# Nanobody swaps against an MmcQ/YjbR family protein

Target, an MmcQ/YjbR family DNA-binding protein from Planctomycetota: MANDRKYARAEKTLREYALSYPETVEEFPWEHSAFKVNGKIFLSLVRQKGMLRLSVKLPVSNTYALSLPFASPTGYGLGKSGWVTAQFDAGMDVPVEMIKEWVDESFRAVAPKRVVALLEGKEGDDQPGNRQRGRKATTKSHRA

Starting nanobody, numbered sequentially along the chain: EVQLVESGGGLVQAGGSLRLSCVASGITSPSILMAWYRQPPGNERDWVATIWRKFLIYADSVKGRFTVSRDNAKNTLYLQMNSLEPEDTATYYCWDADNKIWGQGTLVTVSS

All structures and binding outcomes here were computed, and none was measured.

## 1. I57L

Mutant I57L gave a gain in predicted affinity. In CDR2, I57 had rested against the target's P95 and M98. Leucine kept both and also reached the target's L68, while the binder's framework Y37 gained a hydrogen bond to the backbone of target S67. Leucine branches farther from the backbone than isoleucine, which may have suited this nonpolar patch. The mutant became the reference.

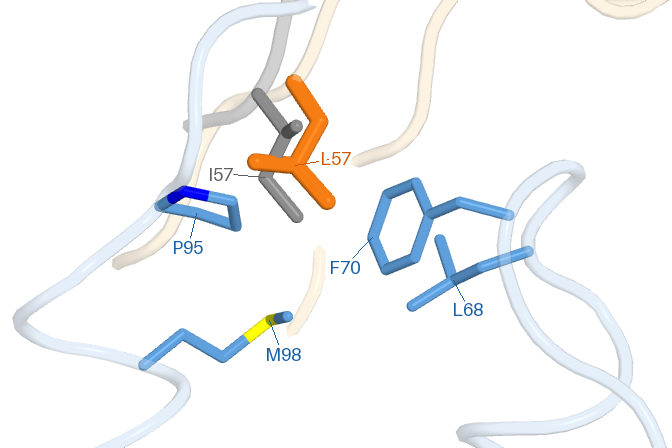
I57L beside target L68, F70, P95 and M98, with the old side chain gray, the new one orange and target residues blue. Throughout, dashed lines are the polar contacts of just the one model drawn; the text goes by what most predictions agree on, which may be fewer bonds.

## 2. L33V

The L33V swap was predicted to hurt binding. Valine at this CDR1 position still touched the target's Y64, as leucine had, but the binder's A97 lost its own contact with that ring. The shorter side chain probably left the packing around the tyrosine less complete. L33 stayed.

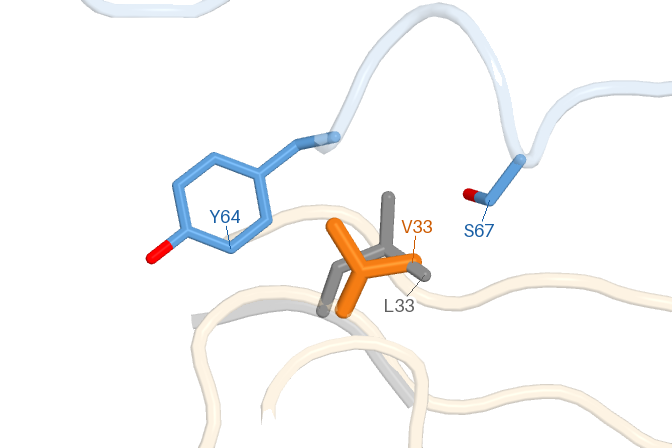
L33V with target Y64 and S67.

## 3. N99Y

For modelled binding, N99Y was neutral. Neither asparagine nor tyrosine at this CDR3 position made a lasting contact with the target, so the added ring apparently had nothing to work against. The reference was unchanged.

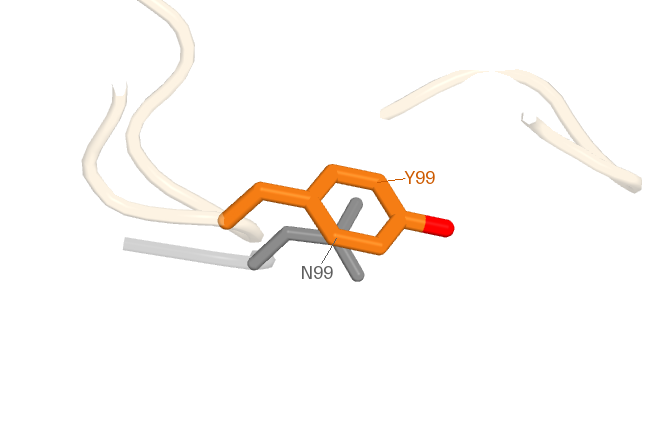
N99Y, with no target residue near enough to be drawn.

## 4. A97Q+K100N

A97Q+K100N made a likely poorer binder than the reference, by prediction. In CDR3, A97 had touched only the target's Y64. Glutamine kept that contact, lay against target T63 and hydrogen-bonded to its backbone. Position 100 stayed clear of the target as either lysine or asparagine.

Elsewhere, the binder's W95 met target S67, but its Y37 lost the hydrogen bond to that residue's backbone. The new contacts may have come at the cost of a well-placed existing one, though the two swaps could not be judged separately. Neither was kept.

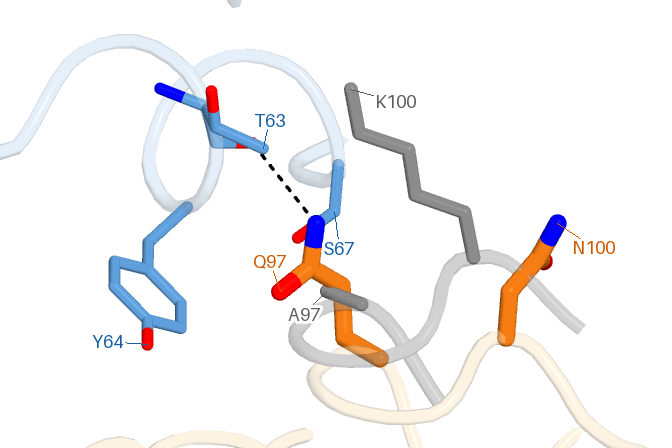
A97Q+K100N with target T63, Y64 and S67.

## 5. I32L+L33M+F55L

With I32L+L33M+F55L in place, the binder was predicted to fall far below the reference. It could no longer be placed reliably on the target. Before, I32 and L33 in CDR1 had both touched target Y64, and F55 in CDR2 had covered target E97, M98 and E101. All three replacements were hydrophobic, so greasiness alone was evidently not enough. Losing the flat ring at 55 or reshaping the CDR1 pair could have been responsible. The mutant was dropped.

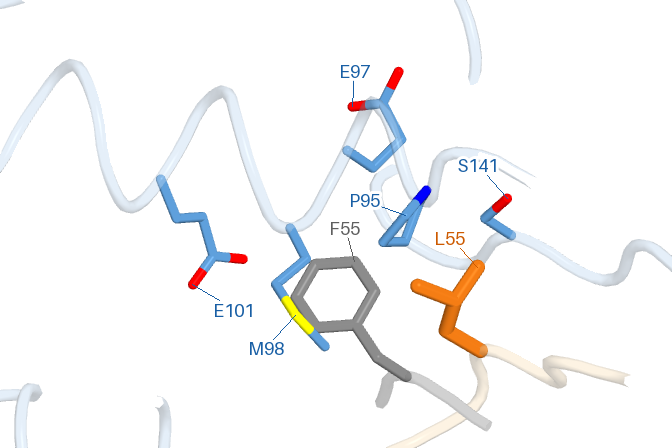
The F55L swap with target P95, E97, M98, E101 and S141.

## 6. L57R

Mutant L57R showed a large loss of predicted affinity. L57 had sat among the target's L68, P95 and M98, whereas arginine yielded no dependable model of the complex. A long, charged side chain is costly to bury among nonpolar groups, which plausibly explained the result even on an acidic stretch of the target. L57 stayed.

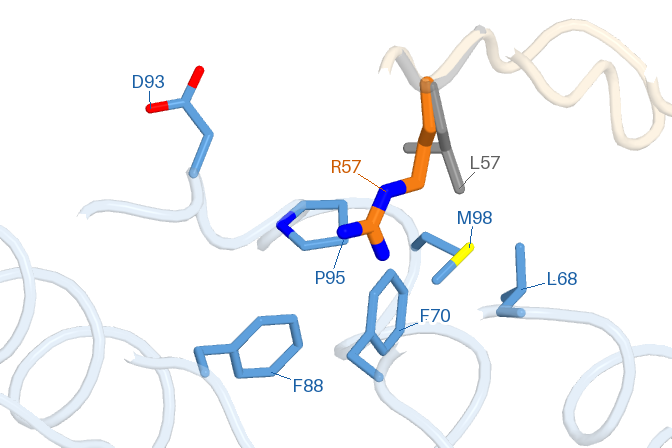
L57R laid onto the reference's pose, with target L68, F70, F88, D93, P95 and M98.

## 7. I32V+L33F

The I32V+L33F change helped predicted binding. Valine at 32 kept the contact that isoleucine had made with target Y64. At 33, leucine had touched only Y64, while phenylalanine spread across the target's Y64, S67 and L68. A broad ring covering more of this helix face was an appealing explanation, and it agreed with the setback from the smaller valine in mutant 2. Neither swap was tested alone, however, and both went into the new reference.

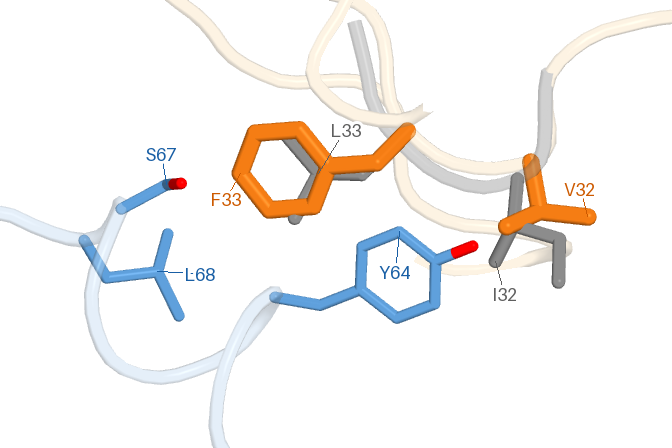
I32V+L33F with target Y64, S67 and L68.

## 8. W52T+F55Y+L57F

As far as predicted binding went, W52T+F55Y+L57F was strongly detrimental. No trustworthy pose remained after these three CDR2 swaps. W52 had spanned the target's S61, Y64, A65, L68, M98 and W102, with F55 and L57 also meeting target M98. Threonine could hardly have filled the space of an indole, although the added hydroxyl at 55 and the extra bulk at 57 may also have mattered. None was kept.

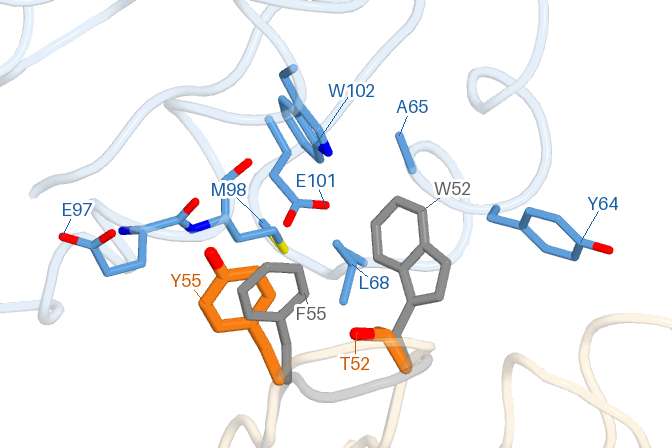
W52T and F55Y laid onto the reference's pose, with target Y64, A65, L68, E97, M98, E101 and W102.

## 9. W52Y+R53K+N99Y

W52Y+R53K+N99Y was computed to be a likely better binder than the reference. Tyrosine at 52 retained target Y64 and M98 but gave up the rest of tryptophan's wide footprint. Lysine at 53 preserved arginine's salt bridge to target E101, and position 99 still made no steady contact. The binder's framework K63 gained packing against target D93, while its L57 slipped off target M98.

These contacts did not readily explain the gain. N99Y had been neutral on an earlier background, which pointed toward the CDR2 pair without singling out either swap. All three were carried into the reference.

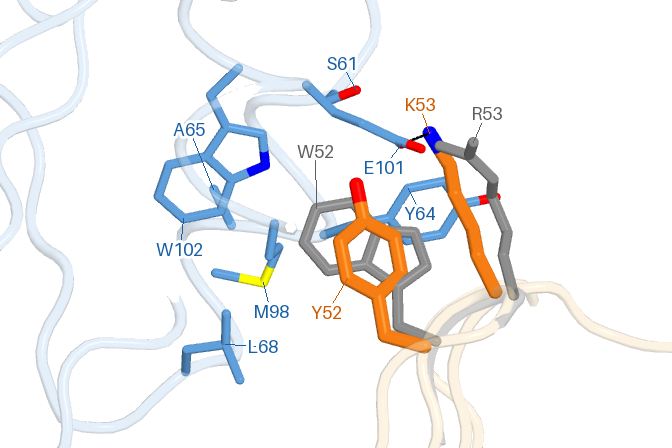
W52Y and R53K with target S61, Y64, A65, L68, M98, E101 and W102.

## 10. V32F+F55N

With V32F+F55N in place, the binder appeared to underperform the reference in predicted binding. Phenylalanine at 32 touched target Y64, just as valine had. Asparagine at 55 kept target M98 and formed a hydrogen bond to target E101, but lost the ring's packing on E97 and E101. The binder's K53 also lost its salt bridge to that same E101. A small amide may have been a poor exchange for a ring and an ion pair, though a cost from V32F could not be excluded. The reference stood.

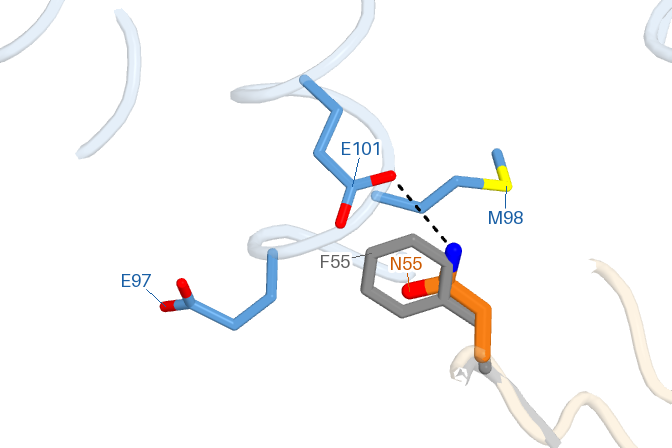
The F55N swap with target E97, M98 and E101.

## 11. Y52M

Mutant Y52M suffered a steep drop in predicted affinity. Tyrosine had touched both Y64 and M98 of the target, and methionine reached only M98. The binder's A97 lost target Y64 as well. This single swap suggested that position 52 needed a rigid aromatic ring to bridge the two target helices, something a flexible nonpolar chain did not supply. Y52 stayed.

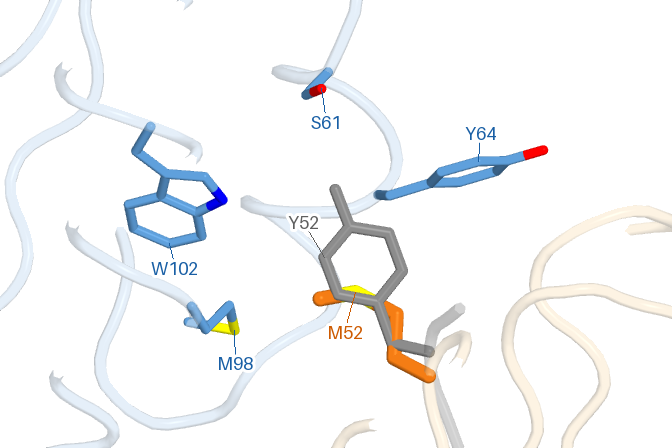
Y52M with target S61, Y64, M98 and W102.

## 12. V32W+L57G+A97V

The V32W+L57G+A97V change badly hurt modelled binding. The complex became too uncertain for contacts to be read. In the reference, V32 and A97 both touched target Y64, and L57 lay against target L68, F70 and P95. Glycine would have left that hydrophobic patch uncovered, while the two larger residues might have crowded the tyrosine. The effects could not be separated, and the mutant was set aside.

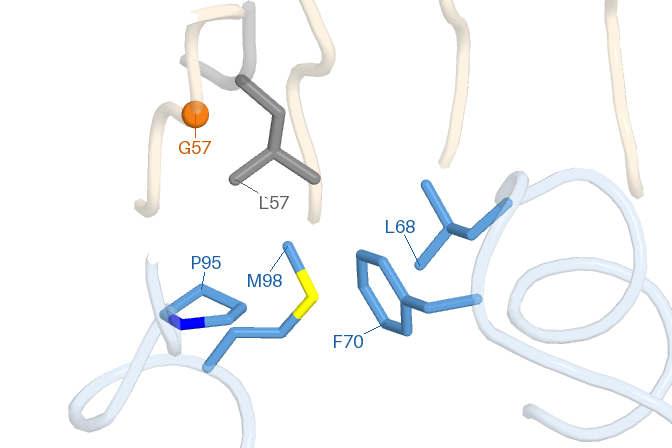
The L57G swap with target L68, F70, P95 and M98.

## 13. Y52K+L57W+D98G

For predicted binding, Y52K+L57W+D98G was highly detrimental. It gave no credible bound arrangement. Lysine put a charge where Y52 had met target Y64 and M98, and tryptophan brought much more bulk to the site L57 had filled. In CDR3, glycine removed the D98 side chain, which had both leaned on and hydrogen-bonded to target Y64. Any of these could have contributed, and none was retained.

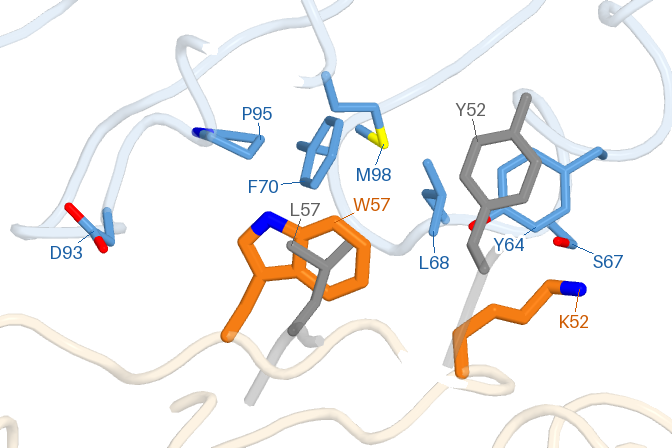
Y52K and L57W with target Y64, S67, L68, F70, D93, P95 and M98.

## 14. F33G+Y52K+A97K

F33G+Y52K+A97K was expected to be a far poorer binder than the reference. Its position on the target was unresolved. The binder's F33, Y52 and A97 had all touched target Y64, with F33 extending to S67 and L68 and Y52 to M98. Removing two rings and adding two charges probably dismantled the nonpolar surround of that tyrosine. The reference was kept.

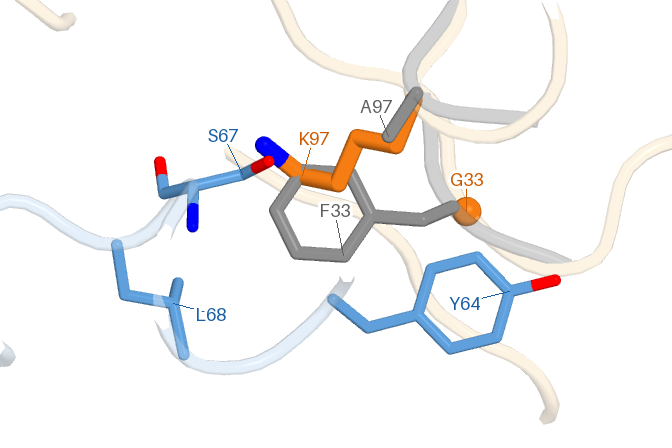
F33G and A97K laid onto the reference's pose, with target Y64, S67 and L68.

## 15. Y52D+L57F

With Y52D+L57F in place, the binder was predicted to trail the reference by a wide margin. No convincing complex emerged. Aspartate replaced the ring between target Y64 and M98 with a short carboxylate, close to an already acidic helix. Phenylalanine might have overfilled the space L57 had occupied beside target L68, F70 and P95. Here, as in mutant 8, L57F came with loss of the ring at 52, so its own effect remained unknown. Both swaps were discarded.

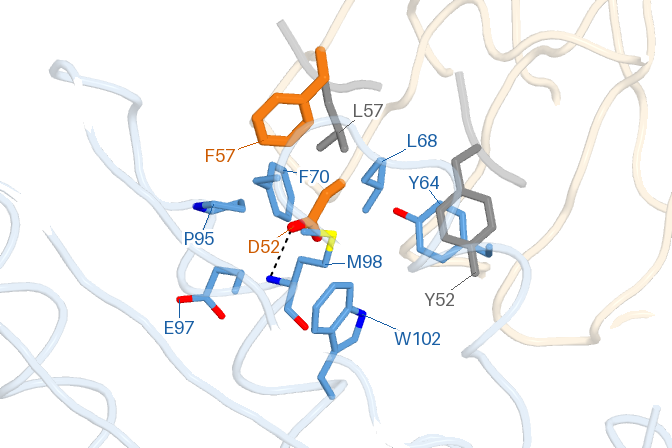
Y52D+L57F with target Y64, L68, F70, P95, E97, M98 and W102.

## 16. Y52N

Mutant Y52N brought a large loss in computed affinity. Tyrosine's contacts with target Y64 and M98 gave way to a complex that could not be modelled with any certainty. Asparagine is uncharged and can hydrogen-bond, but it lacks a broad nonpolar face. Together with Y52M, this suggested that neither polarity nor hydrophobicity could stand in for the ring. Y52 was retained.

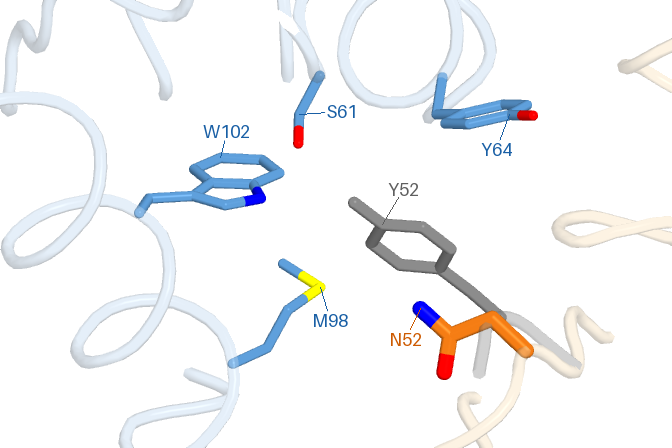
Y52N laid onto the reference's pose, with target S61, Y64, M98 and W102.

## 17. F33L+Y52W

The F33L+Y52W change was predicted to weaken binding. It restored two starting residues. Leucine at 33 kept target Y64 but lost phenylalanine's contacts with S67 and L68. Tryptophan at 52 regained the target's S61, A65, L68 and W102 alongside Y64 and M98, and the binder's L57 recovered target M98. The wider footprint at 52 was thus not enough, and the F33 and Y52 pair seemed the better fit, although their separate shares were unclear. The reference stood.

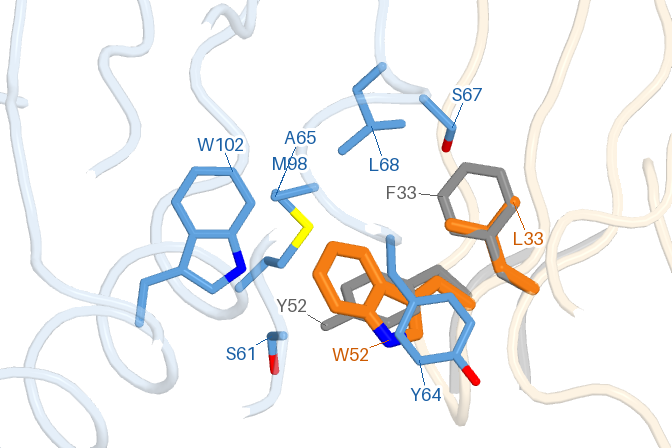
F33L+Y52W with target S61, Y64, A65, S67, L68, M98 and W102.

## The best design

Mutant 9 was the best overall, carrying I32V+L33F+W52Y+R53K+I57L+N99Y relative to the start. It was predicted to bind far better than the starting nanobody, and its interface was modelled with confidence.

Final sequence: EVQLVESGGGLVQAGGSLRLSCVASGITSPSVFMAWYRQPPGNERDWVATIYKKFLLYADSVKGRFTVSRDNAKNTLYLQMNSLEPEDTATYYCWDADYKIWGQGTLVTVSS

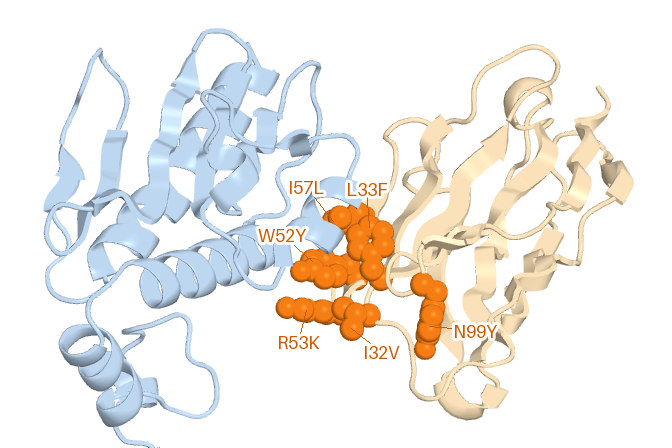
The final complex, with the target pale blue, the binder pale orange and side chains that differ from the start as orange spheres.

## What the target wanted

The predictions favored a binder that enclosed the target's Y64 and covered the nonpolar surface formed by its L68, F70, P95 and M98. The clearest requirement was an aromatic ring at binder position 52, with tyrosine in the best design and tryptophan also supporting a complex. Around target Y64, the favored set added phenylalanine at 33, compact V32 and A97, and a hydrogen-bonding D98. Leucine suited 57, and the ring of F55 lay along the target's E97, M98 and E101.

Positive charge was accommodated opposite the target's acids, with binder K53 and K54 pairing with E101 and binder K63 with D93. The framework also contributed, through Y37 bonding to the backbone of target S67 and W47 resting on target P69, while T50 in CDR2 met target L68. Binder positions 99 and 100 made no steady contact.

The predictions argued against a nonaromatic residue at 52, arginine at 57 and a smaller side chain at 33. Evidence against replacing F55 or D98, or enlarging 32 or 97, came only from combined swaps and was less certain. Extra contacts did not by themselves mean better predicted binding, particularly when an existing hydrogen bond or salt bridge was lost along the way.